# Mutating a minibinder against a peptidoglycan binding-like domain

The target is a peptidoglycan binding-like domain-containing protein from Hyphomicrobiaceae.

Target sequence: MPCRPGSGPVEVCDGPPIRSNLRRGDNNDQVKTLQCTLKTYYGADLEVDGDFGRGTQAAVRAFQKKNGLSADGVVGNKTLEALL

Starting binder: HVSEKDIKKALREIAKDISKSKLRRAYEKSKKIFKDFGSIQKGADFLLFALEQYARKVPKKAMRLLRRIRREAKYSKKIAQLVMENFEKLVNQ

All structures and binding changes described here were predicted by computer, not measured in the lab.

## 1. F46L

Mutating the binder's F46 to leucine, in helix 3, reduced predicted binding. The phenylalanine had rested against target Y41, L83 and L84, whereas leucine reached only Y41. Spanning this hydrophobic patch probably takes a larger side chain. The starting binder remained the working design.

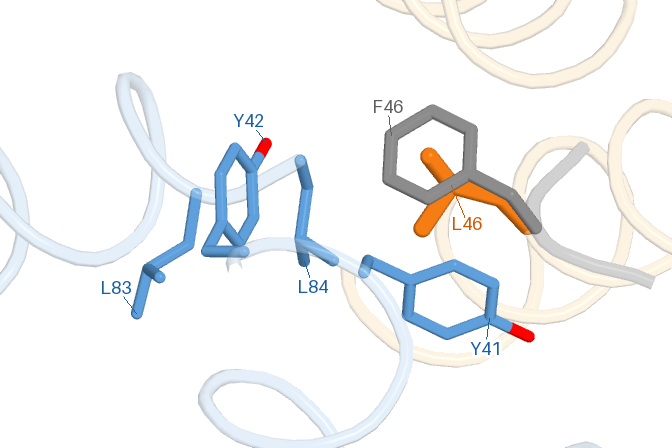
F46L beside target Y41, L83 and L84, with the old side chain gray, the new one orange and target residues blue. Here and below, any dashes link polar atoms that lie close in one sampled model; only those that persist from model to model count as bonds in the text.

## 2. R70V

With R70V in helix 4, computed binding went down. Arginine had hydrogen-bonded to target Y41 and the backbone of C13. Valine, short and nonpolar, could replace neither bond and had no stable contact with the target. The mutation was dropped.

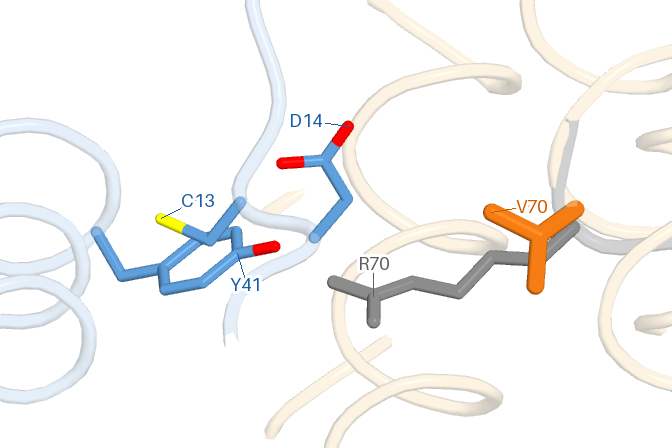
R70V near target C13, D14 and Y41.

## 3. F49I

F49I, in helix 3, was predicted to impair binding. The ring had lain against target T33, T37, Y41 and L84. Isoleucine kept Y41 and L84 and picked up C13, but lost both threonines, suggesting that a branched aliphatic group covers this surface less well than a broad ring. F49 stayed.

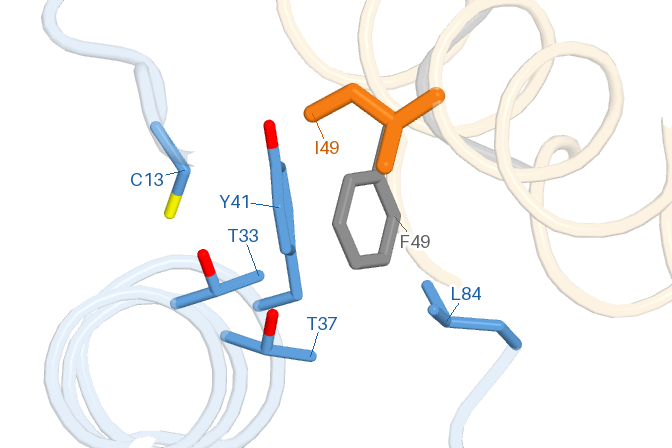
F49I among target C13, T33, T37, Y41 and L84.

## 4. F37Q, D45V and Y54M

This variant combined F37Q in helix 2 with D45V and Y54M in helix 3, and predicted binding was reduced. Glutamine only grazed target Y41, which F37 had pressed against. Valine kept the aspartate's contact with target V12 but lacked its hydrogen bond to Y41, while methionine met target L84 as tyrosine had. Loosening the hold on Y41 is a plausible cause, though the mutations' effects cannot be separated. None was kept.

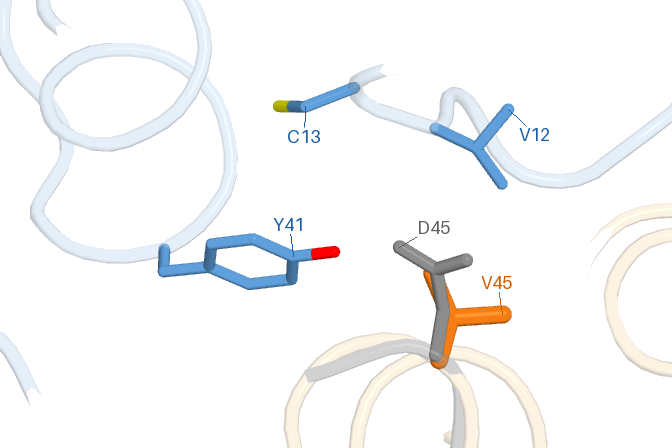
D45V near target V12, C13 and Y41.

## 5. F46Y, A50F and E52D

Computed binding fell sharply with F46Y, A50F and E52D, all in helix 3. Y46 gained a hydrogen bond to the backbone of target L84 but lost touch with L83. F50, despite its bulk, only brushed L84, which alanine had sat snugly against. The shorter D52 lost the backbone hydrogen bond from position 52 to target R19. Crowding near L84 may have contributed, but any of the three could be responsible, and all were discarded.

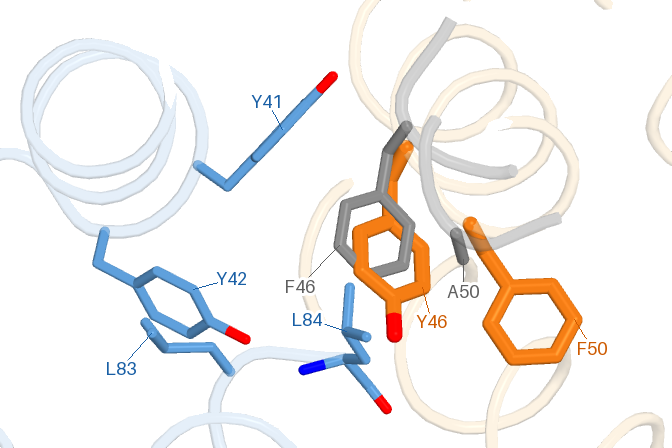
F46Y and A50F near target Y41, L83 and L84.

## 6. A50K

A50K alone greatly reduced predicted binding. Lysine still touched target L84 and even hydrogen-bonded to its backbone, but the binder's F46 lost both L83 and L84. A long side chain here seems to disturb neighboring hydrophobic packing, at a cost the new bond did not repay. The working design was unchanged.

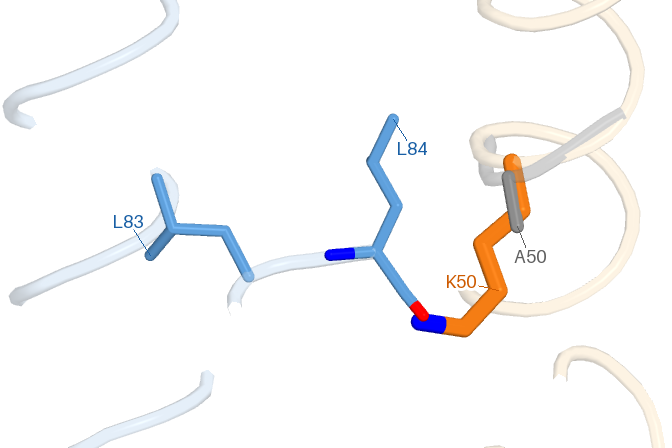
A50K beside target L83 and L84.

## 7. Y54R

Y54R, in helix 3, was predicted to improve binding. Tyrosine had simply leaned on target L84. Arginine preserved that contact, hydrogen-bonded to the L84 backbone and formed a salt bridge with target E81, which the binder's K22 now also paired with. A long, positive side chain probably suits this acidic end of the target, enough to offset some lost packing by binder F46 and F49. This variant became the working design.

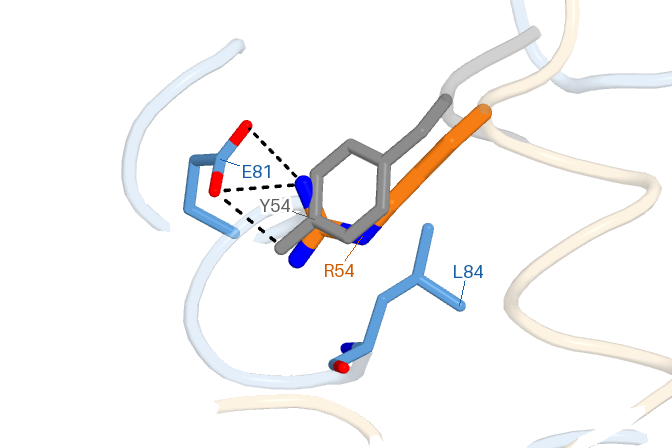
Y54R with target E81 and L84.

## 8. F46L

Introduced into the design carrying R54, F46L sent computed binding down steeply. Leucine again touched only target Y41, giving up L84, and the binder's F49 lost target C13 and T37. The added polar contacts evidently could not stand in for the ring, so F46 was retained.

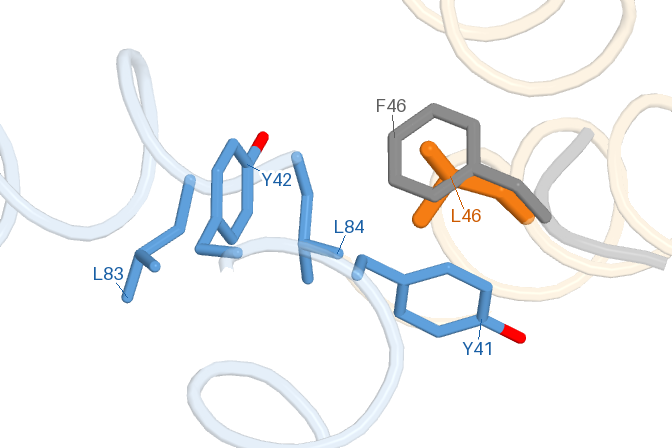
F46L near target Y41, L83 and L84.

## 9. I33L, Q53R and R54H

Together, I33L in helix 2 and Q53R and R54H in helix 3 were predicted to impair binding severely. I33 had touched target Y41, Q53 had lain against target P17 and L84 while hydrogen-bonding to I18 and R19, and R54 had paired with target E81. The variant could not be placed reliably on the target, so its contacts are unknown. Histidine, shorter and mostly neutral, would be a poor salt-bridge partner, but no single mutation can be blamed. The set was rejected.

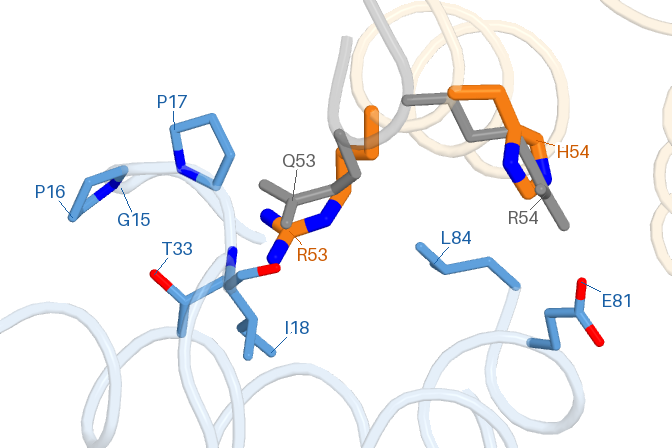
Q53R and R54H with target P17, I18, E81 and L84.

## 10. A26E, K29Y and K74D

Predicted binding was much reduced by A26E and K29Y in helix 2 combined with K74D in helix 4. Position 26 stayed at the fringe of target L84. Y29 still touched target A82 and L84 but lacked lysine's hydrogen bond to the A82 backbone, and D74 lost lysine's contacts with target V10 and V12. The mutations also made the binder more negative, which may be unfavorable near target E81. None was carried forward.

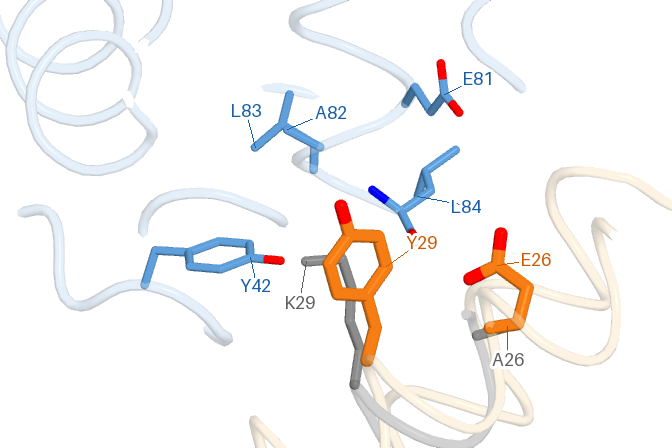
K29Y and A26E near target E81, A82 and L84.

## 11. K22R, A26I and K31V

Computed binding went up with K22R, A26I and K31V, all in helix 2. R22 kept lysine's salt bridge to target E81, I26 merely skimmed target L84 as alanine had, and position 31 stayed off the interface. Nearby, binder K29 gained a hydrogen bond to the E81 backbone, while other packing contacts came and went. The contacts do not clearly explain the gain or single out a mutation. All three entered the working design.

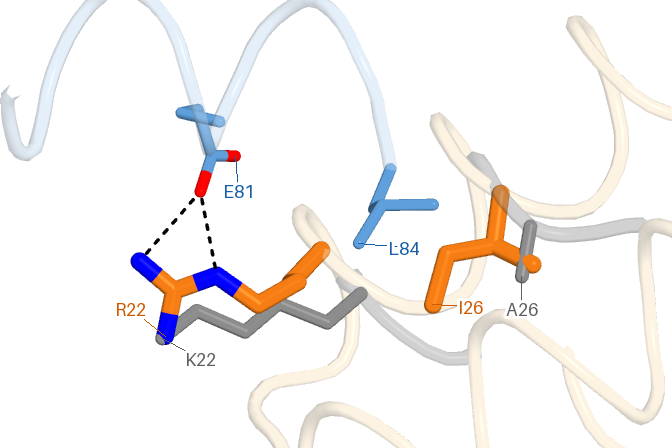
K22R and A26I near target E81 and L84.

## 12. F34A

F34A, in helix 2, left predicted binding essentially unchanged. Neither side chain had a lasting contact with the target, which probably explains why removing a whole ring mattered so little. The working design kept F34.

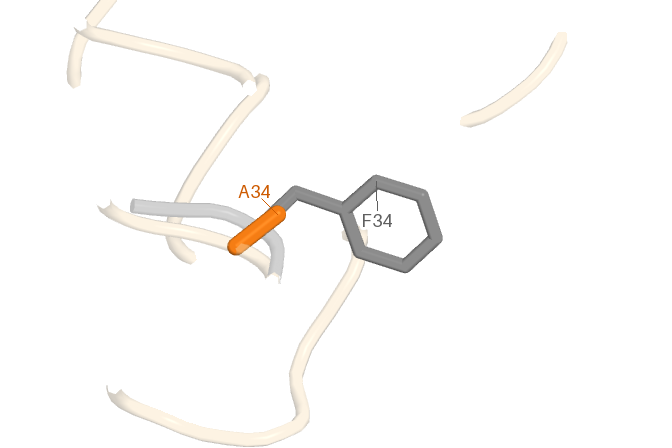
F34A, with no target residue close enough to be drawn.

## 13. A50S

Predicted binding improved with A50S in helix 3. Serine kept alanine's contact with target L84 and added a hydrogen bond to its backbone, while binder R54 regained contact with L84 and binder F49 with target T37. Lysine had also bonded to that backbone, but serine did so without displacing binder F46, presumably because it is so small. S50 joined the working design.

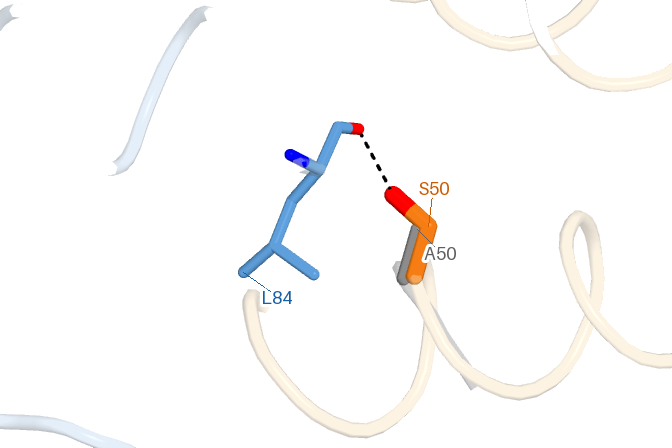
A50S beside target L84.

## 14. Q41L

Computed binding was about the same after Q41L in the binder's helix 3. Leucine touched target V10 just as glutamine had, so extra hydrophobicity apparently offered little here. The mutation was not adopted.

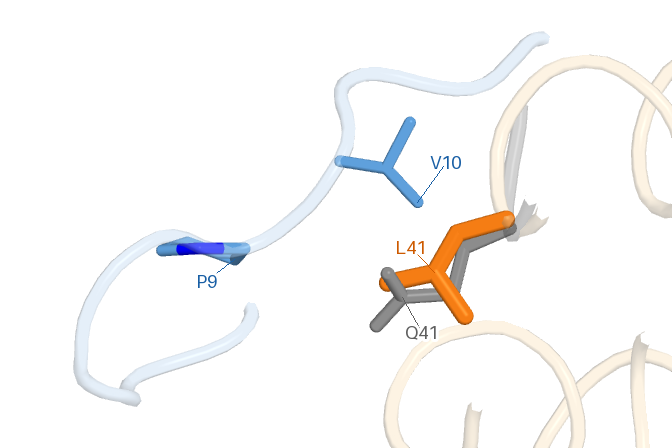
Q41L near target P9 and V10.

## 15. R71Y

R71Y, in helix 4, made no appreciable difference to predicted binding. Unlike the binder's neighboring R70, this position did not engage the target steadily with either side chain. R71 stayed.

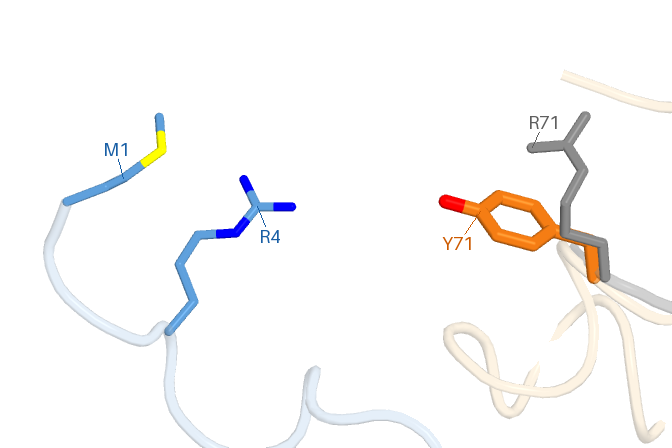
R71Y with target M1 and R4.

## 16. I26V, F46L and R56Y

Combining I26V in helix 2, F46L in helix 3 and R56Y in the following loop was predicted to impair binding greatly. Position 26 remained peripheral. Y56 replaced a like-charge pairing with target R19 by a hydrogen bond, which looks favorable, but L46 lost target L83 and L84. F46L is the likeliest cause, given its effect alone, although the other mutations were not isolated. The variant was set aside.

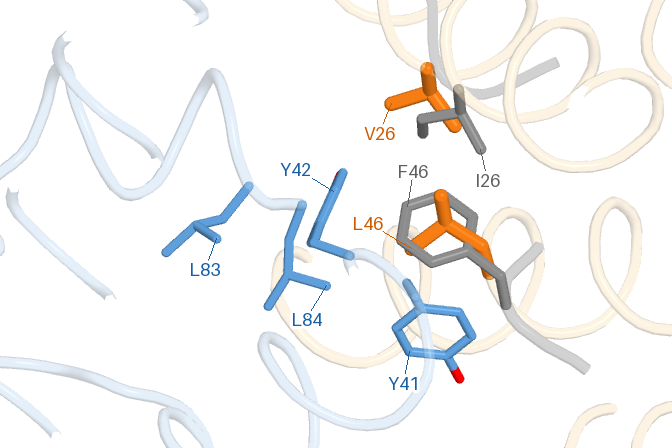
F46L and I26V near target Y41, L83 and L84.

## What this target wants from a binder

The best design was the variant from step 13, carrying K22R, A26I, K31V, A50S and Y54R. Its predicted binding was far better than the starting binder's, and its interface was modelled with confidence.

Final binder: HVSEKDIKKALREIAKDISKSRLRRIYEKSVKIFKDFGSIQKGADFLLFSLEQRARKVPKKAMRLLRRIRREAKYSKKIAQLVMENFEKLVNQ

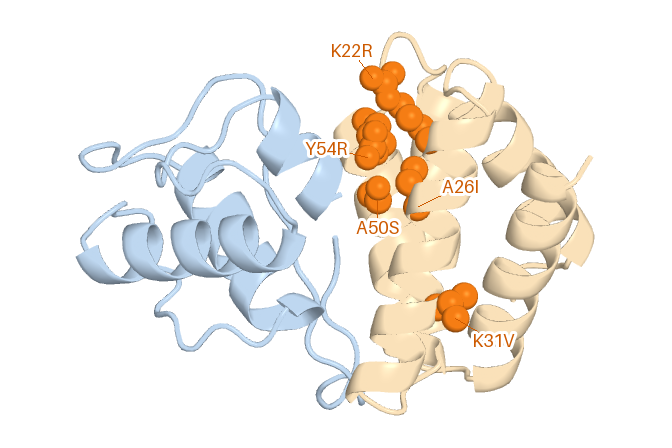
The whole final complex, with the target pale blue, the binder pale orange and side chains that differ from the start as orange spheres.

The predictions favor a core of phenylalanines at binder positions 46 and 49, together covering target T33, T37, Y41, L83 and L84. Binder I33, F37 and D45 also surround target Y41, though they were only mutated in combinations.

Around target E81 and L84, the predictions favor positive charge and hydrogen-bond donors: arginine at binder position 54 and a small serine at 50, accompanied by R22, R25 and K29. Elsewhere, binder R70 and Q53 reach the backbone of the target loop from C13 to R19, with the clearer evidence for keeping the long, polar R70. Binder positions 34, 41 and 71 each tolerated the one substitution tried.

The predictions argue against aliphatic replacements at binder positions 46 and 49, a short nonpolar residue at 70 and a long or bulky one at 50. New hydrogen bonds appeared to pay off when the aromatic core stayed seated on the target.